Editing a nanobody against a RelE/ParE family toxin

The target was a type II toxin-antitoxin system RelE/ParE family toxin from Myxococcota: MKRTLRVLPDAEAELQSAAMWYEEKRRGLGIEFVAVVDRAFQSVLENPEACPVWRPDRPYRKRLLKRFPYVVFFSVDAATVEIVAVAHAKRRPGYWLDRRR

The starting nanobody, numbered sequentially along its chain, was: EVQLVESGGGLVQPGGSLRLSCAASGRFFSIYNMGWFRQAPGKGRELVASINAGDGSTYYPDSVEGRFTISRDNAKRMVYLQMNSLRAEDTAVYYCAATLLSITEDDYDYWGQGTQVTVSS

All structures and outcomes reflect how a predictive model saw the interface, and none was measured in a laboratory.

The first design combined M34V, N52D and D109N. Binder Met34 and Asn52 had no steady target contact, while Asp109 in CDR3 lay against target Ile31 and formed a salt bridge with target Arg27, close to the like charge of target Glu23. The design came out ahead in the prediction and became the reference, the basis for further edits. Asn109 kept the Ile31 contact and hydrogen-bonded to Glu23, while Val34 and Asp52 made no lasting contacts. Relief of charge repulsion may have outweighed the lost salt bridge, although the edits were not separated.

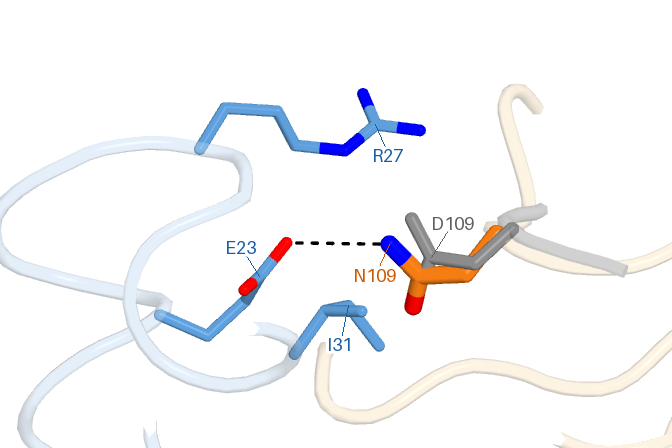
D109N is shown with target Glu23, Arg27 and Ile31, with the old side chain gray, the new one orange and target residues blue. Throughout, dashed lines are the polar contacts of just the one model drawn; only those that persist from model to model count as bonds in the text.

R27L and N109P came next. Binder Arg27 in CDR1 touched target Leu5, paired with Asp38 and hydrogen-bonded to Gln42, and Asn109 met target Glu23 and Ile31. Computed binding went down sharply, and no reliable placement emerged. Leucine cannot form a salt bridge, and proline restricts the backbone and donates no hydrogen bond, so either edit could have been responsible.

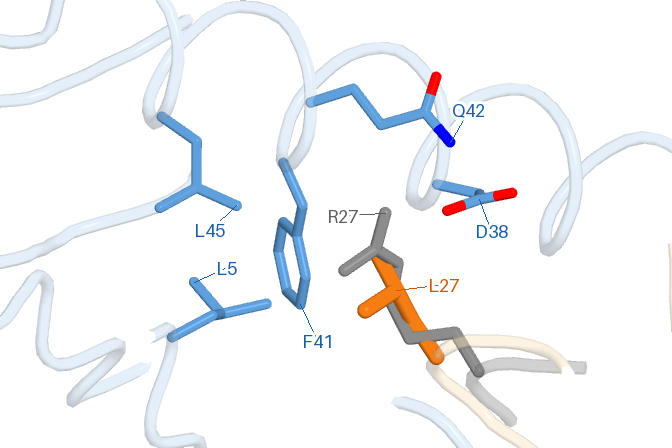
R27L is shown with target Leu5, Asp38 and Gln42.

Another design carried F28W, L100W and Y110V. Binder Phe28 sat among target Leu15, Val34, Asp38 and Phe41, Leu100 lay against target Ala19, Glu23, Gly30 and Ile31, and Tyr110 also touched that isoleucine. The edits were predicted to be strongly deleterious, leaving the binder's position uncertain. Two tryptophans may have overfilled closely fitting sites, while valine offered less surface than tyrosine.

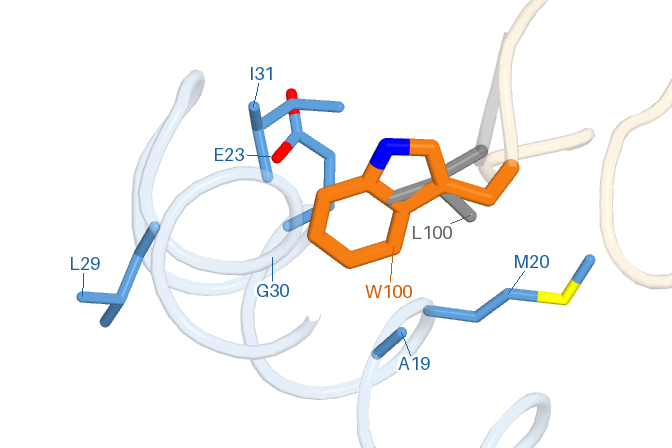
L100W is superimposed on the reference near target Ala19, Glu23, Gly30 and Ile31.

D55G and Y108W changed Asp55 in CDR2, which did not engage the target, and Tyr108 in CDR3, which made a backbone hydrogen bond to target Arg27. The pair was predicted to improve binding, and this design became the reference. Gly55 made no steady contact and Trp108 only grazed Arg27, so the contacts did not explain the gain.

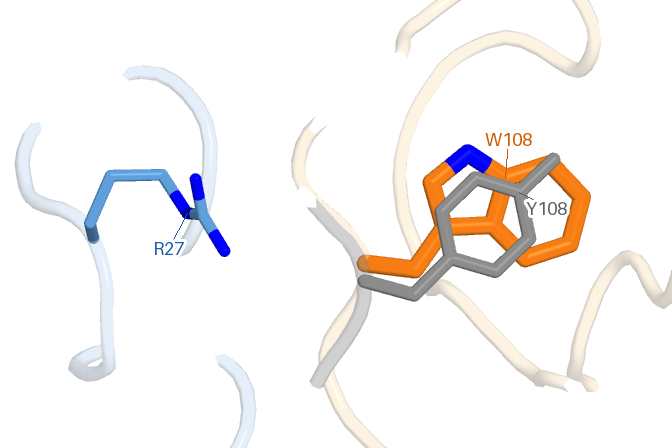
Y108W is shown with target Arg27.

In CDR1, S30R and Y32I replaced a serine hydrogen-bonded to target Glu12 and a tyrosine resting on target Ile31. This design fell far behind in the prediction. Arg30 formed a salt bridge with Glu12, but Ile32 lost touch with the target. The new charge pair was evidently not enough, perhaps because aromatic packing was lost or because arginine fitted poorly in a small residue's place.

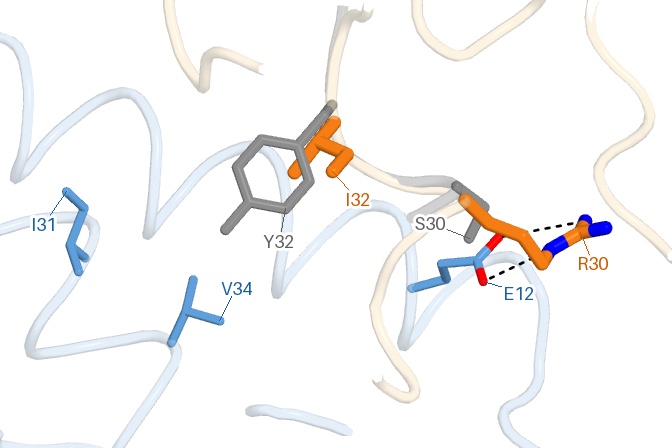
S30R and Y32I are shown with target Glu12, Ile31 and Val34.

F28Y, L101F and D107S were then combined. Binder Phe28 occupied its largely hydrophobic site, Leu101 lay along target Glu23, Glu24 and Arg27, and Asp107 formed a salt bridge with that arginine. The edits were predicted to destabilize the complex greatly. Tyr28 added a hydrogen bond to target Asp38, but Phe101 lost the target arginine, Ser107 scarcely reached it, and binder Arg27 left target Leu5. Weaker contact with the target arginine was one possible cause.

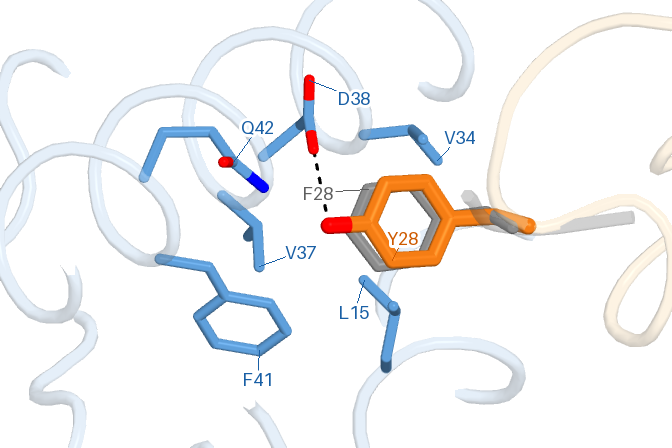
F28Y is shown with target Leu15, Val34, Asp38 and Phe41.

D107R and N109S altered the CDR3 residues that paired with target Arg27 and Glu23, respectively. Computed binding dropped steeply. The nanobody adopted a different pose, with Arg107 bonding to target Glu12 and the backbone of Val7, and Ser109 also bonding to Glu12. Placing a positive charge opposite the target arginine probably disfavored the original arrangement.

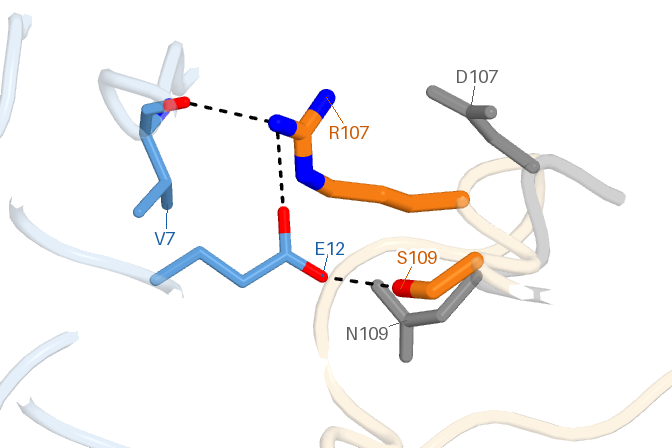
N109S and D107R are shown in a superposition with target Val7 and Glu12.

L100Q and D107A replaced the leucine beside target Ala19, Gly30 and Ile31 and the aspartate paired with target Arg27. They were predicted to impair binding severely, and the model found no dependable arrangement. A polar amide probably suited the nonpolar patch poorly, while alanine could not maintain the salt bridge.

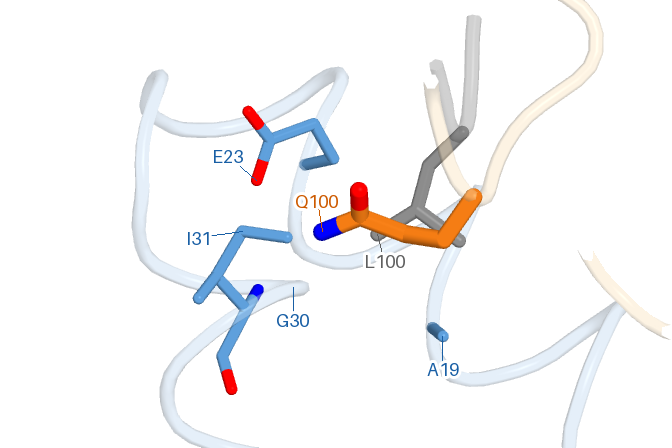
L100Q is superimposed on the reference near target Ala19, Glu23, Gly30 and Ile31.

F28Y and L101F returned with binder Asp107 intact, again changing the ring near target Phe41 and the leucine along target Glu23, Glu24 and Arg27. The design came out far behind in the prediction, so the earlier loss had not required D107S. Tyr28 again hydrogen-bonded to target Asp38, and binder Arg27 again left target Leu5, while Phe101 this time lost Glu24. The hydroxyl may have disturbed the neighboring binder arginine, or the ring at 101 may have fitted less well than leucine.

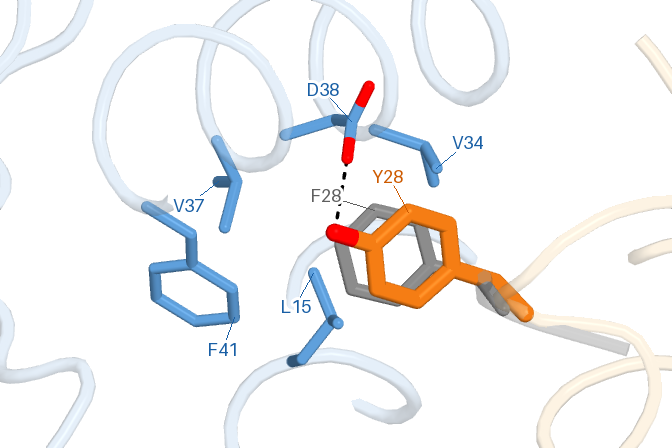
F28Y is shown with target Leu15, Val34, Val37, Asp38 and Phe41.

N33S and G56R involved binder Asn33, which brushed target Gln16, and Gly56, which had no stable contact. Together they were predicted to be neutral, and the reference was retained. Neither new residue engaged the target, consistent with both lying outside the main interface.

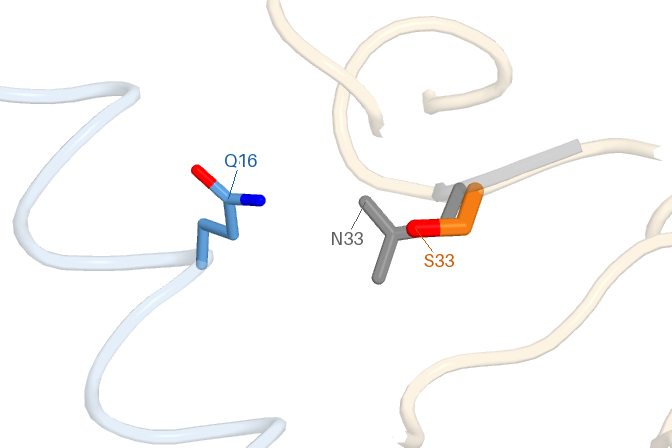
N33S is shown with target Gln16.

N109G and Y110R changed two CDR3 neighbors that both touched target Ile31, with Asn109 also bonding to target Glu23. Computed binding fell by a wide margin. Neither replacement held a contact. Glycine has no side chain to offer, and arginine was probably a poor substitute for an aromatic ring against isoleucine.

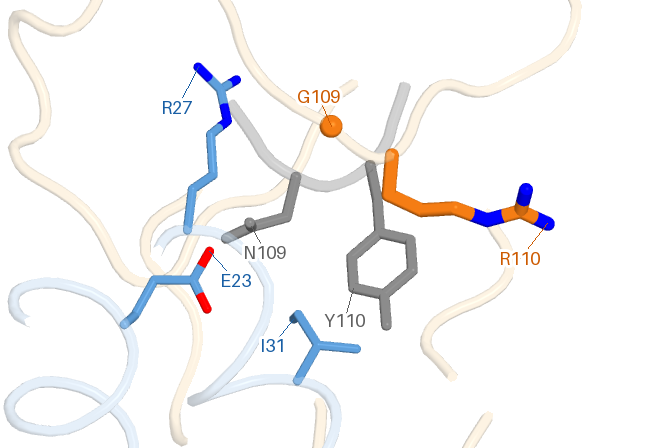
N109G and Y110R are shown with target Glu23, Arg27 and Ile31.

R27L was next paired with D107S. Binder Arg27 touched target Leu5 and formed a salt bridge with Asp38, while binder Asp107 formed one with target Arg27. The combination was predicted to be highly deleterious. Leu27 only skimmed target Asp38 and Gln42, and Ser107 hydrogen-bonded to the target arginine. One neutral hydrogen bond apparently could not compensate for two lost charge pairs.

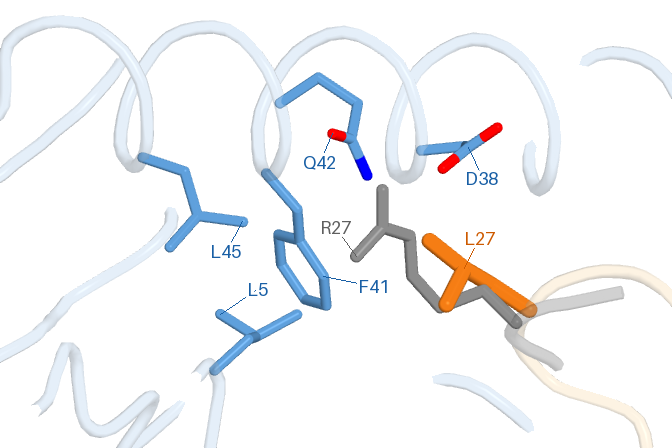
R27L is shown with target Leu5, Asp38 and Gln42.

I31L and N109Q were conservative edits to binder Ile31, which lay against target Glu12 and Gln16, and Asn109, which met target Glu23 and Ile31. The pair was predicted to destabilize the complex substantially. Leu31 exchanged Glu12 for target Leu15 and Val34, and Gln109 kept both of its predecessor's partners. These contacts gave no clear reason for the loss, though altered branching or added length may have strained the fit.

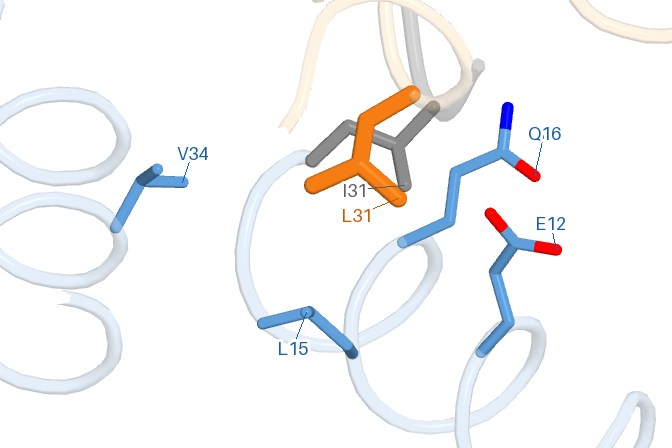
I31L is shown with target Glu12, Leu15, Gln16 and Val34.

Y32N, D107E and W108R replaced the tyrosine on target Ile31, the aspartate paired with target Arg27 and the tryptophan grazing that arginine. In the prediction, the design finished far behind. The binder was repositioned, with Arg108 against target Val7 and no steady partner for Asn32 or Glu107. Keeping a negative charge at 107 did not preserve the pose, possibly because of the adjacent new arginine or the lost aromatic rings.

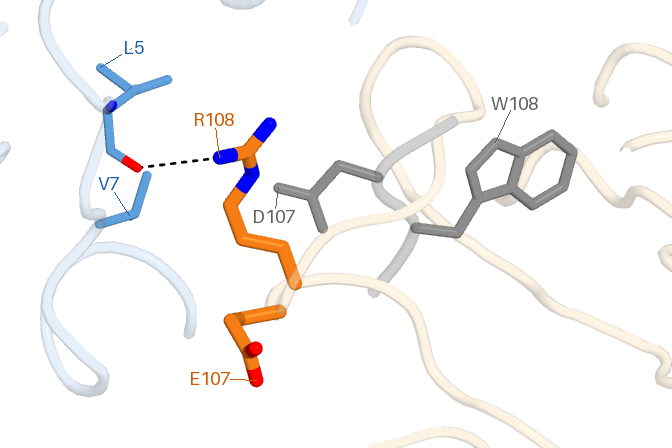
W108R and D107E are shown in a superposition with target Leu5 and Val7.

G54S and D107R combined a change at a noncontacting CDR2 glycine with charge reversal at the partner of target Arg27. Computed binding went down markedly. Ser54 made no contact, and Arg107 again paired with target Glu12 in a different pose. The recurrence pointed toward the charge reversal as the likely cause.

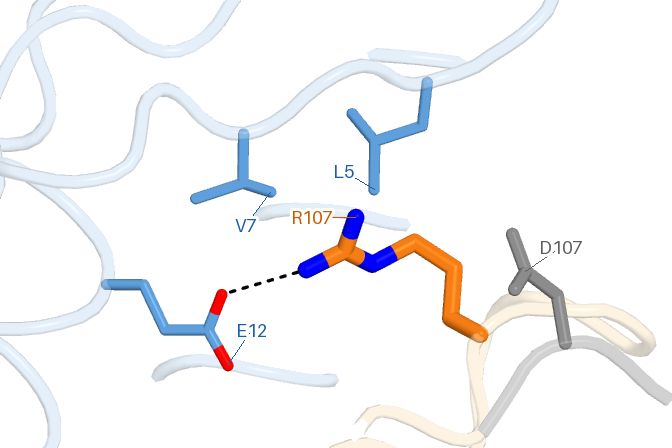
D107R is shown in a superposition with target Leu5, Val7 and Glu12.

F28K and D107L changed the ring among target Leu15, Val34 and Phe41 and the aspartate facing target Arg27. A large impairment of binding was predicted. The nanobody shifted, bringing Lys28 against target Met20, Glu23 and Glu24 and leaving Leu107 loosely near target Leu5 and Val7. A charge at the hydrophobic site and a hydrocarbon at the charged site probably both worked against the original pose.

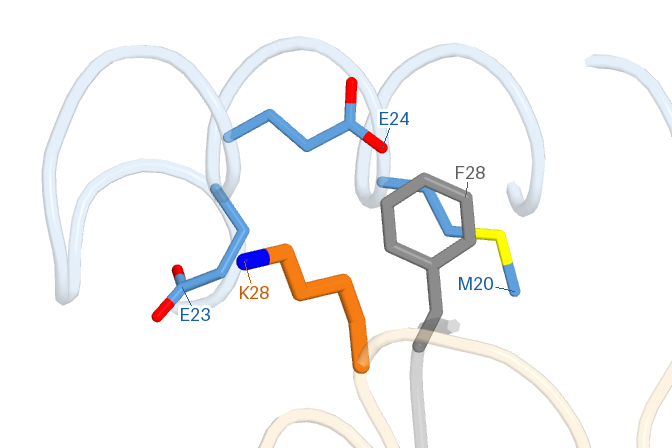
F28K is shown in a superposition with target Met20, Glu23 and Glu24.

R27G and Y32F removed the binder side chain that met target Leu5 and Asp38, along with the hydroxyl of the tyrosine on target Ile31. The design came out behind in the prediction. Phe32 preserved the ring contact, whereas Gly27 had no partner, making loss of the arginine the likelier explanation.

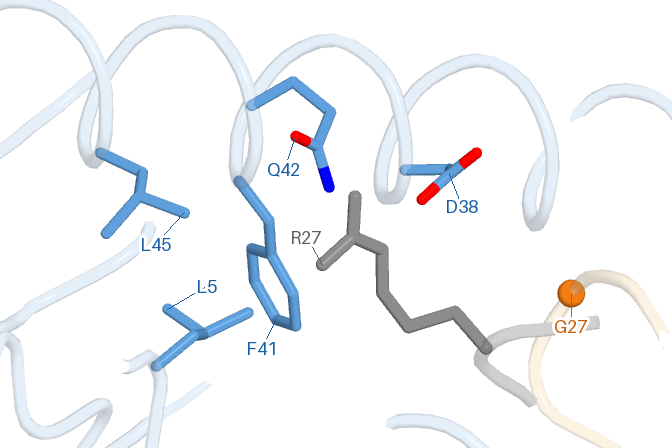
R27G is shown with target Leu5, Asp38 and Gln42.

I31L and G54A changed the binder isoleucine beside target Glu12 and Gln16 and a glycine with no target contact. The edits were predicted to be deleterious. Leu31 kept both partners, added target Leu15 and Val34, and made a backbone hydrogen bond to Gln16, while Ala54 remained unengaged. The richer contacts did not account for the decline, but both designs containing Leu31 had now lost ground, suggesting a preference for isoleucine.

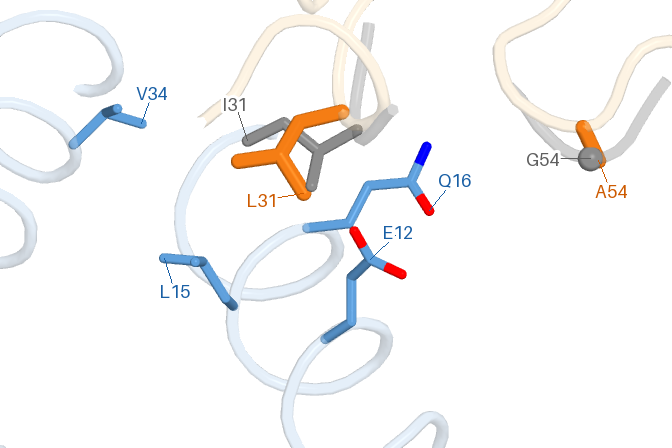
I31L and G54A are shown with target Glu12, Leu15, Gln16 and Val34.

N33S and E105S replaced the binder asparagine that brushed target Gln16 and a CDR3 glutamate without a steady partner. Computed binding went up, and the design became the reference. Neither serine engaged the target, but binder Leu100 gained a contact with target Val34. Since N33S had earlier appeared in a neutral pair, E105S may have helped, perhaps by letting the loop settle differently, although it was never tested alone.

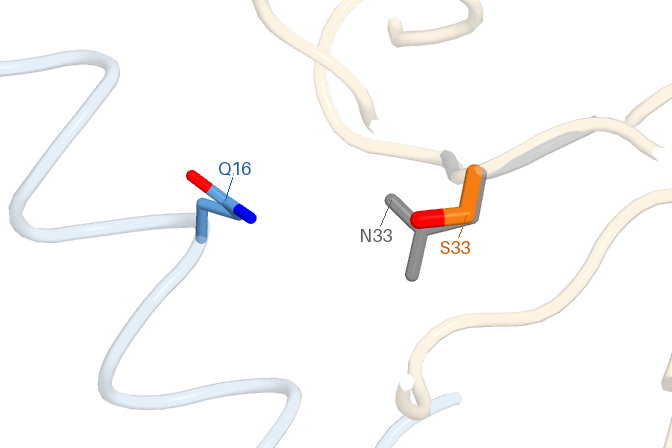
N33S is shown with target Gln16.

This last reference was the best design overall. It carried N33S, M34V, N52D, D55G, E105S, Y108W and D109N, had a confidently modelled interface, and came out far ahead of the start in the prediction.

Its sequence was: EVQLVESGGGLVQPGGSLRLSCAASGRFFSIYSVGWFRQAPGKGRELVASIDAGGGSTYYPDSVEGRFTISRDNAKRMVYLQMNSLRAEDTAVYYCAATLLSITSDDWNYWGQGTQVTVSS

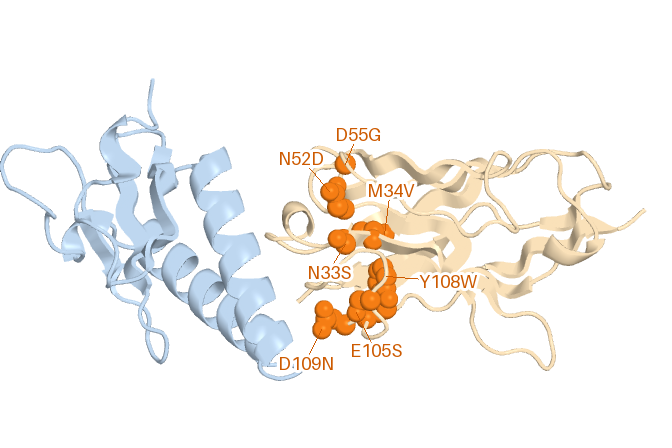
The whole final complex is shown with the target pale blue, the binder pale orange and side chains differing from the start as orange spheres.

The predictions favored a binder that covered the target's helical face with two hydrophobic groups. In CDR1, Phe28 sat among target Leu15, Val34, Val37, Asp38 and Phe41, with binder Ile31 against target Glu12, Leu15 and Gln16. In CDR3, Leu100 covered target Ala19, Glu23, Gly30, Ile31 and Val34, with Leu101 along target Glu23 and Glu24. Aromatic rings at binder positions 32 and 110 rested on target Ile31. Around these, the favored polar residues were binder Arg27 for target Asp38, Asp107 for target Arg27, a small Ser30 for target Glu12, and a neutral Asn109 beside target Glu23.

Because edits came in groups, these individual preferences remained inferences. The predictions argued against enlarging the hydrophobic anchors or making them polar, removing the salt bridges at binder positions 27 and 107, and especially reversing the charge at 107. Extra contacts were no guarantee of better computed binding. The designs that gained kept the central side chains intact and combined peripheral edits with, in one case, removal of a like-charge pairing.